Student: How does a small helical protein grip a surface where greasy side chains lie among positive charges? That is the problem at this site on a ubiquinone biosynthesis protein from Pseudomonadota, where leucines, tryptophans and a phenylalanine sit beside lysines and an arginine.

The target is: MGDLSFQQQACTLSLEEGLIEYRSYLQMNNKKQLKDAPYSSIIRDHDITHVIFGLDTSLEQESLLDSWLFSGASWKLKDLLAYGKLPELKELNKYLGREVGYVRLIGMVISLIPKKILIWKRARRMKKKWPFKSYEEYLKMRICDIRDEFGIKILLPEERKIKNPVIWSGLI

The starting binder, 67 residues long, is: NDDDDDDDEKYIIMAFLEALFPFLKRLLIQIYYKKKDDSESKKKIEFLEKILEAIKEIANEILAEDN

The predicted pose of the binder on its target:
């Protein structure tokens, strides 16, 4: 699978079109697509950050997304906790701890520190932080225009490339 | 100029804060899931929430122009 359109800095898809692409990518890769409960947008809010920060669903890119959220997004603690409280994520985290091992997962995070430093440097240069919960006005804007407005420079393909990715599937 | 070493220290501190934040977040979530509704659990939740907010504020200050 090649790079997604929203993983290109100059992506001309709207934010909502990028969300559709991201969710189609999950379906094509047989990944469970979590669905929001009624009157909740927690999963959509998180999926949107994959789009705007140009990251896919690999374990390494999820960890890089954490760096973008930590340094480049405006959020309330309760909203981040709501995502982490999802039962599906709790079960996934238990599965990863068992099948991959917490030591290997921690080692993966440590190995990403050079890339995380690049993210923190770029987040420092942003014109304003990404509004984690209040992005409705941006849904129909082109991703490239949003990135220009916020001063977001996503990682280039070579910058996000993983030398030794964590592999955990029993299928291959 | 306090220079390039100051920037390196900022990113070392950021790496520490980013490692600490999810650890404390997970601890807080575990307290929530145990569903103990007593004053000690409420105090632990309040304390961890304050620490997580402080970490967030420190990270913002380290990165400077976040506003």
């Amino acid at each position: 699978m090649g790079d997604l359109s929203f993983q290109q800095q100059a992506c001309t898809l709207s934010l909502e079109e990028g969300l559709i692409e991201y969710r189609s990518y999950l379906q094509m890769n047989n990944k469970k697509q979590l669905k929001d409960a009624p009157y909740s947008s927690i999963i959509r809010d998180h999926d949107i950050t994959h789009v705007i920060f140009g990251l896919d669903t690999s374990l390494e890119q999820e960890s890089l997304l954490d760096s973008w959220l930590f340094s480049g997004a405006s959020w309330k603690l309760k909203d981040l906790l709501a995502y982490g409280k999802l039962p599906e994520l709790k079960e996934l985290n238990k599965y990863l701890g068992r099948e991959v091992g917490y030591v290997r997962l921690i080692g993966m995070v440590i190995s990403l520190i050079p890339k995380k430093i690049l993210i923190w440097k770029r987040a420092r240069r942003m014109k304003k932080k990404w509004p984690f919960k209040s992005y409705e006005e941006y849904l129909k804007m082109r991703i490239c225009d949003i990135r220009d407005e916020f001063g977001i420079k996503i990682l280039l393909p070579e910058e996000r490339k993983i030398k030794n990715p964590v592999i955990w599937s029993g299928l291959i | 100029n306090d220079d390039d070493d100051d920037d390196d220290e900022k990113y070392i501190i950021m790496a520490f804060l980013e490692a600490l934040f999810p650890f404390l977040k997970r601890l807080l979530i575990q307290i929530y899931y145990k569903k103990k509704d007593d004053s000690e659990s409420k105090k632990k939740i309040e304390f961890l929430e304050k620490i997580l907010e402080a970490i967030k504020e420190i990270a913002n200050e380290i990165l400077a122009e976040d506003n």

Tutor: Nonpolar groups gain from being shielded from water, whereas charged groups need water or a partner. The binder lays two helices across the site, the first running from the target's Trp120 past Phe70 to Leu81 and Lys85, the second returning by Leu77 and Trp75. All structures and binding effects here are computed predictions, not measurements. Each candidate is built on the best design so far, the incumbent, and compared with it.

Student: How do Leu52Glu and Glu53Gln together affect the binder's affinity?

Tutor: Predicted affinity falls sharply. In the binder's second helix, Leu52 rests against the target's Leu77, which Glu53 only grazes. The candidate has no reliable modelled placement. A charge replacing a hydrophobic contact is a plausible cause, but the two mutations cannot be separated.

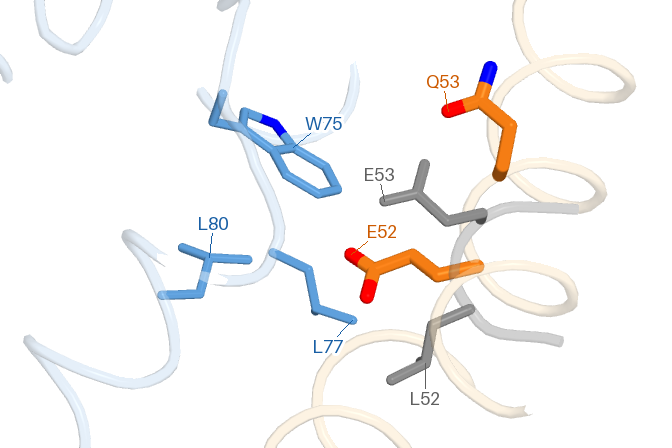
Leu52Glu and Glu53Gln near the target's Trp75, Leu77 and Leu80, with old side chains gray, new ones orange and target residues blue. In every panel, a dashed line is a polar contact in that particular model; some don't hold up in repeat predictions, and the text doesn't count them.

Student: What would you expect from Leu52Phe?

Tutor: Expect much weaker binding, with no dependable arrangement of the complex. Phenylalanine is hydrophobic too, so greasiness alone seems insufficient. Its rigid ring may not fit where leucine meets the target's Leu77.

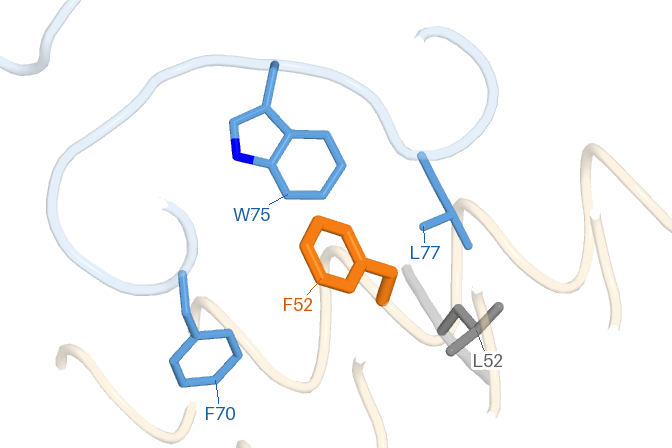
Leu52Phe with the target's Phe70, Trp75 and Leu77.

Student: Would Phe21Ile beat the incumbent?

Tutor: Probably not; it is predicted to fall short. From the first helix, the binder's Phe21 spans the target's Phe70, Trp75 and Leu80. The candidate's position is uncertain, but a shorter, branched side chain presumably cannot cover that cluster as a ring does.

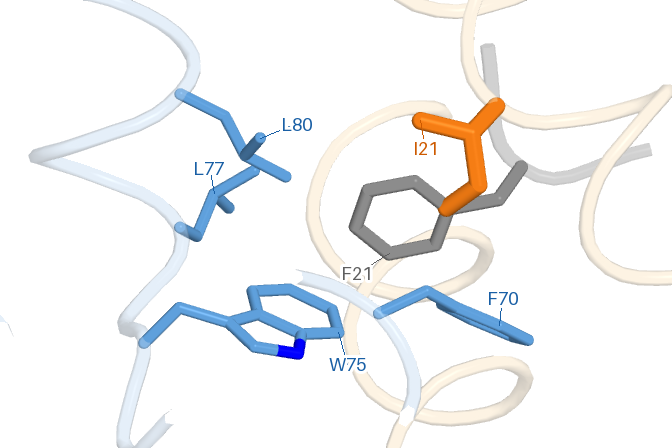
Phe21Ile with the target's Phe70, Trp75, Leu77 and Leu80.

Student: Evaluate Ile29Asn with Asp66Glu.

Tutor: Computed affinity decreases, and the docking becomes doubtful. The binder's Ile29, in the first helix, lies against the target's Leu81, Gly84 and Lys85, while its Asp66, in the tail, has no lasting contact. I suspect the polar asparagine, though this pair does not isolate it.

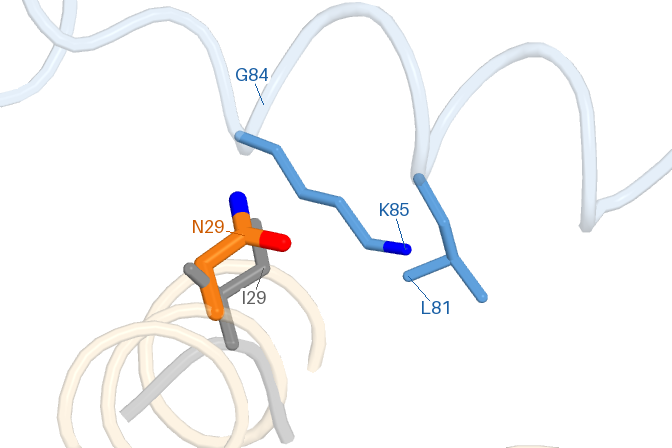
Ile29Asn with the target's Leu81, Gly84 and Lys85.

Student: What should happen with Leu63Met?

Tutor: Expect roughly unchanged binding. At the end of the binder's second helix, Leu63 touches the target's Ser71. Flexible methionine keeps that contact and also reaches Trp120, Ala123 and Arg124, yet the wider reach brings no predicted advantage. Leucine stays.

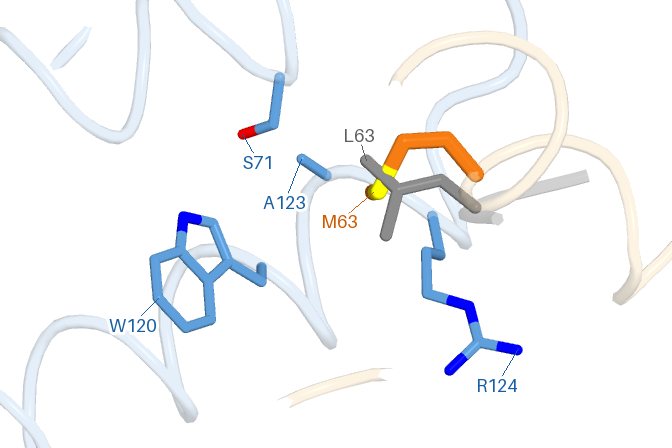
Leu63Met with the target's Ser71, Trp120, Ala123 and Arg124.

Student: Assuming Glu49Gln were built, would it outdo the incumbent?

Tutor: Probably not; it falls far short in the prediction, with no trustworthy bound structure. The binder's Glu49, in the second helix, leans on the target's Leu77 and has no salt bridge across the interface. Glutamine is nearly the same shape, so the contacts do not explain the loss.

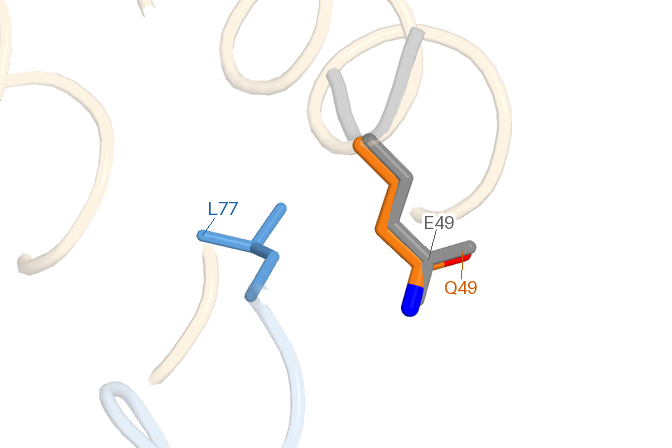
Glu49Gln beside the target's Leu77.

Student: What is the effect of Ile29Ser plus Glu53Leu?

Tutor: Modelled affinity drops steeply, and the binder finds no convincing position. Small, polar serine would offer less to the target's Leu81, Gly84 and Lys85 than isoleucine does. Leucine near the target's Leu77 might seem suitable, but whether it helps or harms is hidden in the pair.

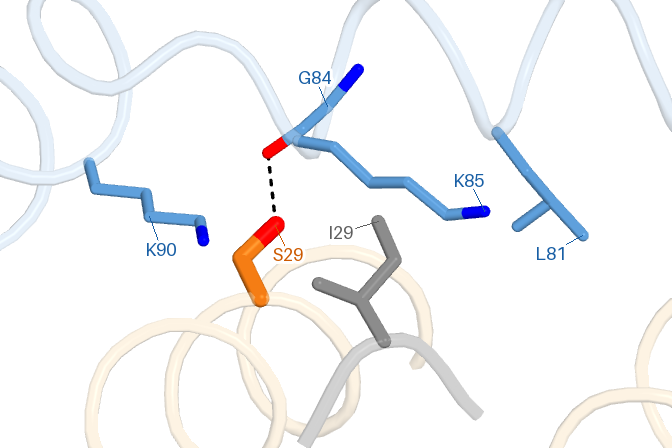
Ile29Ser with the target's Leu81, Gly84, Lys85 and Lys90.

Student: What do you expect of Lys25Ile with Ala59Ile?

Tutor: Weaker binding is likely, and the predicted geometry is unreliable. The binder's Lys25, in the first helix, lies along the target's Leu81, and Ala59, in the second, sits against Phe70. Lysine's long stem already supplies nonpolar surface, and alanine may occupy a tight space, so either branched replacement could fit poorly.

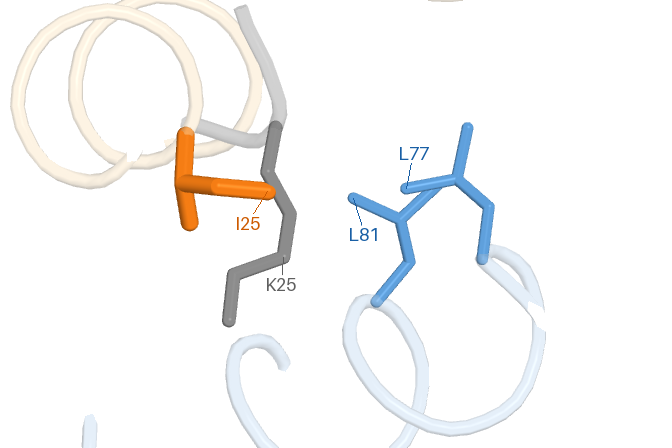
Lys25Ile near the target's Leu77 and Leu81.

Student: Would Lys10Arg bind better than the incumbent?

Tutor: Most likely, yes, by the prediction. Early in the first helix, the binder's Lys10 is close to the target's Arg124, positive beside positive. Arginine keeps that charge but also settles against Arg124, and the backbone of the binder's Leu63 gains a hydrogen bond to the same residue. Flat guanidinium groups can stack despite their like charges, which may be the benefit here. This becomes the incumbent.

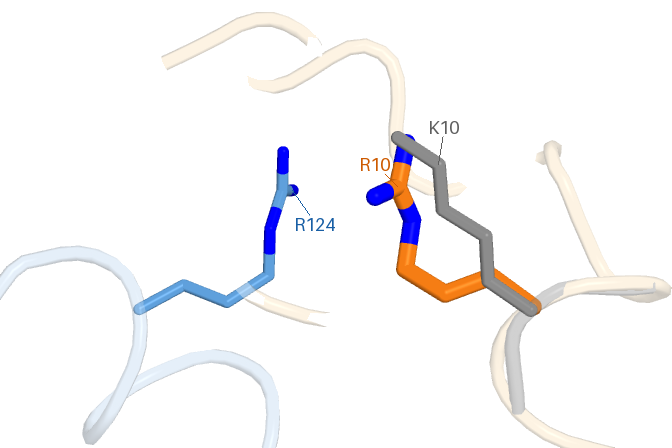
Lys10Arg beside the target's Arg124.

Student: Evaluate Glu18Trp.

Tutor: Predicted affinity decreases greatly. The binder's Glu18, midway along the first helix, hydrogen bonds to the target's Ser67, forms a salt bridge with Lys116, and nestles against Phe70 and Trp120. The candidate cannot be placed with confidence. Tryptophan is far bulkier and has no negative charge, so it probably cannot serve those polar partners.

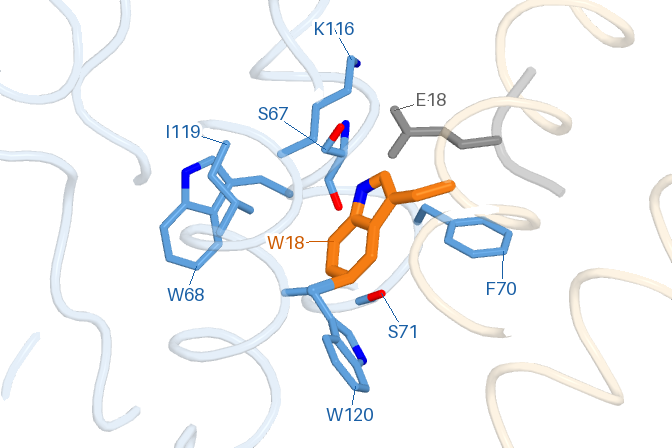
Glu18Trp among target residues including Ser67, Phe70, Lys116 and Trp120.

Student: What would you expect from Glu65Ala and Asp66Pro?

Tutor: Expect stronger binding, probably. Both are in the binder's tail. Position 65 keeps its backbone hydrogen bond to the target's Arg124, and position 66 still only brushes that residue. Elsewhere, the binder's Leu63 gains contact with the target's Trp120, while its Tyr11 loses contact with Arg124. Proline may stiffen the tail, or shedding two charges may help, but neither mutation can take the credit alone. Both carry forward.

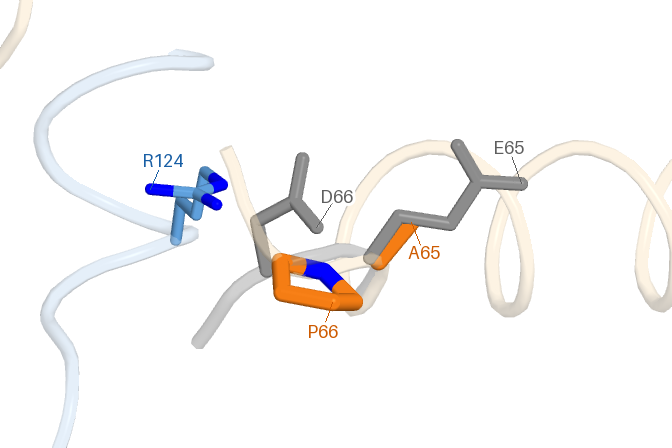
Glu65Ala and Asp66Pro near the target's Arg124.

Student: Would Glu18Phe surpass this incumbent?

Tutor: Probably not; its predicted binding is far weaker. The ring contacts the target's Ser67, Phe70, Lys116, Ile117 and Trp120, but the hydrogen bonds to Ser67 and the salt bridge to Lys116 disappear. The binder's Ala15 and Leu17 also lose their packing, and new contacts, including a salt bridge from its Lys25 to the target's Asp66, do not compensate. Taken with the tryptophan result, this suggests a polar spot that suits a carboxylate despite the aromatic surroundings.

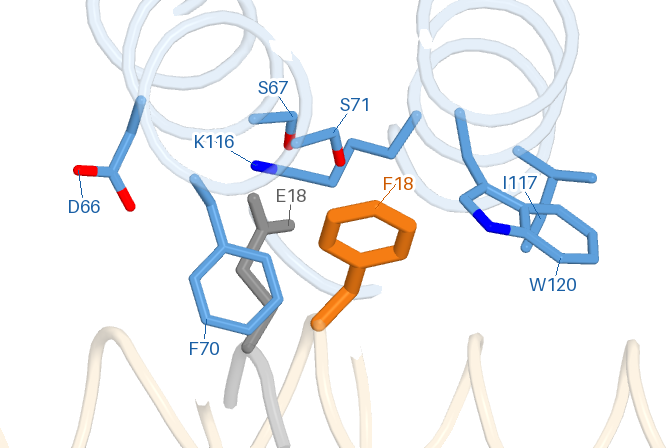
Glu18Phe among target residues including Ser67, Phe70, Lys116 and Trp120.

Student: How does Leu28Ala affect affinity?

Tutor: It decreases in the prediction. The binder's Leu28, in the first helix, presses on the target's Leu81, whereas alanine scarcely reaches Leu81 or Leu77. The binder shifts: its Leu24 and Lys25 find new contacts, but Phe21 leaves the target's Phe70 and Ala15 leaves Trp120. Leucine's bulk seems to keep the whole helix seated.

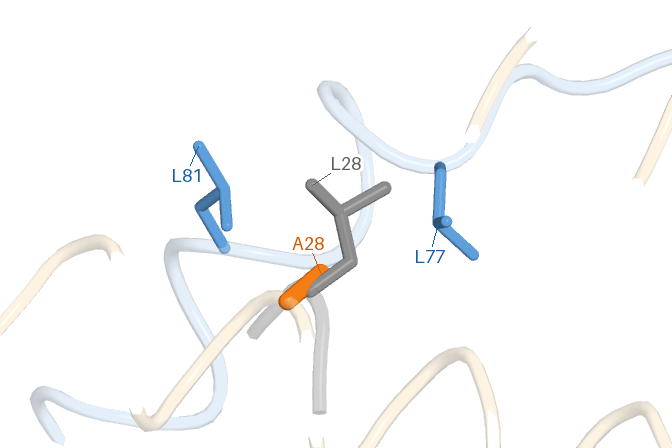
Leu28Ala near the target's Leu77 and Leu81, with the old binder laid onto the new pose.

Student: What should I expect from Phe21Gln with Glu49Gln?

Tutor: Expect much weaker binding, and no well-defined complex. Glutamine removes the ring that meets the target's Phe70, Trp75 and Leu80. However, Glu49Gln is already very damaging alone, so the pair says little about position 21.

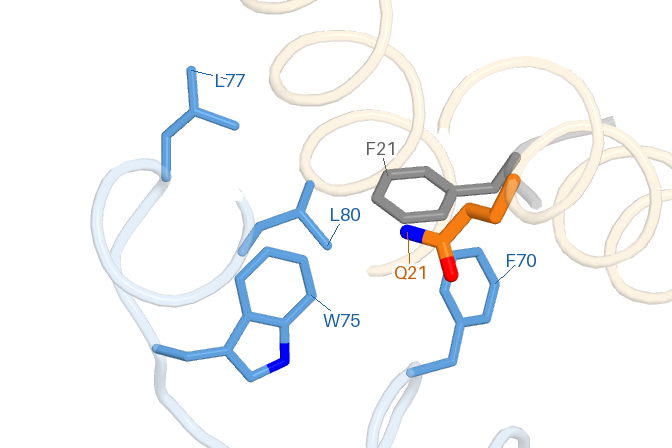
Phe21Gln with the target's Phe70, Trp75, Leu77 and Leu80.

Student: Would Ile29Leu with Lys56Arg beat the incumbent?

Tutor: Probably not; they are predicted to be even. Leucine keeps the target's Gly84 and Lys85 but loses Leu81. In the binder's second helix, arginine does what Lys56 does, lying against the target's Trp75 and hydrogen bonding to its backbone. Preserving each side chain's character seems tolerable, and neither mutation is kept.

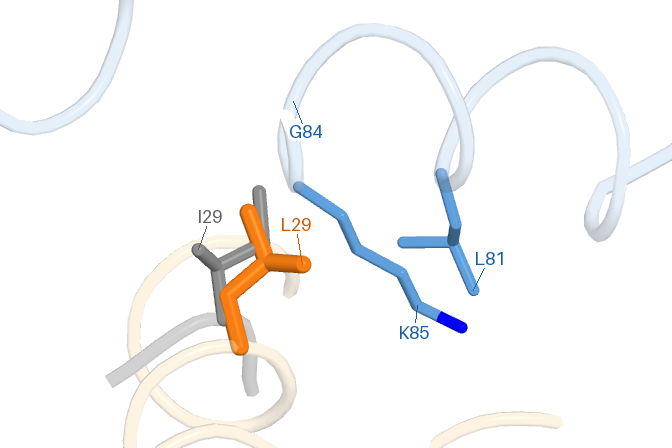
Ile29Leu with the target's Leu81, Gly84 and Lys85.

Student: Evaluate Pro22Phe.

Tutor: Predicted affinity increases greatly. The binder's Pro22, within the first helix, makes no persistent target contact. Phenylalanine reaches the target's Asp66 and Phe70, and the binder's Lys25 gains contact with Leu80. The ring probably covers more hydrophobic surface, and replacing proline, which lacks a backbone hydrogen bond donor, may also steady the helix. This is the new incumbent.

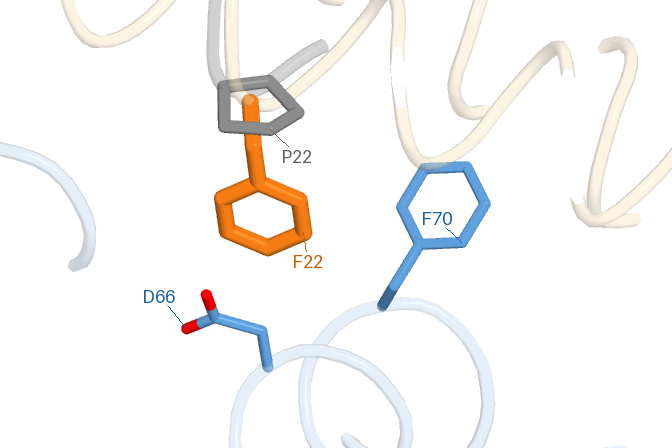
Pro22Phe with the target's Asp66 and Phe70.

Student: What would you expect from Asn60Asp?

Tutor: Expect about the same binding. The binder's Asn60, in the second helix, hydrogen bonds to the target's Lys129, and aspartate turns this into a salt bridge. The added attraction may be offset by the cost of drawing charges away from water. Asparagine stays.

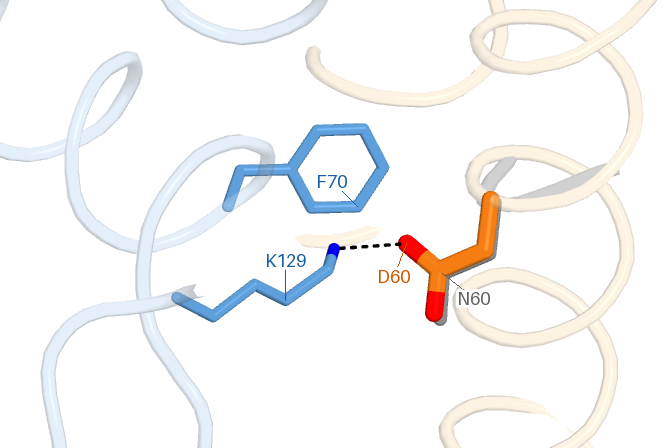
Asn60Asp with the target's Phe70 and Lys129.

Student: If Arg26Tyr and Lys36Pro were combined, would that candidate come out ahead?

Tutor: Probably not; the prediction has it level with the incumbent. In the binder's first helix, Arg26 skims the target's Asn93, and tyrosine merely skims Tyr102 instead. Loop position 36 makes no steady contact either way. The binder's Asn67 gains a hydrogen bond to the target's Arg124, while Ile29 loses contact with Lys85. Both mutated positions appear peripheral, and neither change is kept.

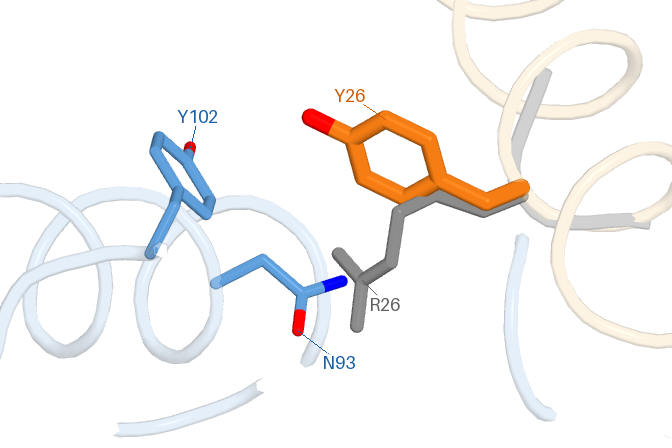
Arg26Tyr near the target's Asn93 and Tyr102.

Student: Which design is best overall?

Tutor: The one carrying Lys10Arg, Pro22Phe, Glu65Ala and Asp66Pro. It is predicted to bind far better than the start, with a confidently modelled interface.

Its sequence is: NDDDDDDDERYIIMAFLEALFFFLKRLLIQIYYKKKDDSESKKKIEFLEKILEAIKEIANEILAAPN

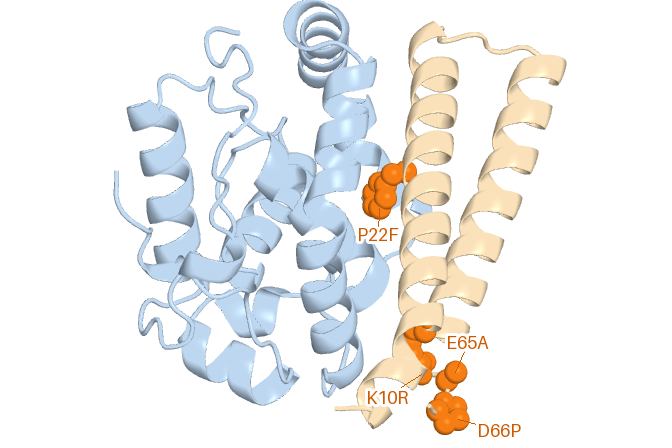
The final complex, with the target pale blue, the binder pale orange and side chains that differ from the start as orange spheres.

Student: So what does this target want from a binder?

Tutor: The predictions favor a closely fitted hydrophobic center, with aromatic rings at binder positions 21 and 22 against the target's Phe70. Around the target's Leu77 and Leu81, they favor leucine at binder positions 28 and 52, and isoleucine or perhaps leucine at 29. The binder's Tyr11, Met14 and Ala15 cover the target's Trp120, though no candidate tests them.

On the polar side, they favor glutamate at binder position 18 for the target's Ser67 and Lys116, and glutamate at 49 for reasons that remain unclear. Near the target's Arg124, they prefer arginine at binder position 10 and a tail with Ala65 and Pro66 together.

They argue against large rings at binder positions 18 and 52, against trimming 21 or 28, and, less certainly, against polar residues at 29 or paired isoleucines at 25 and 59. Wider reach at 63 or a salt bridge at 60 brings no predicted gain, so an added contact is not enough by itself.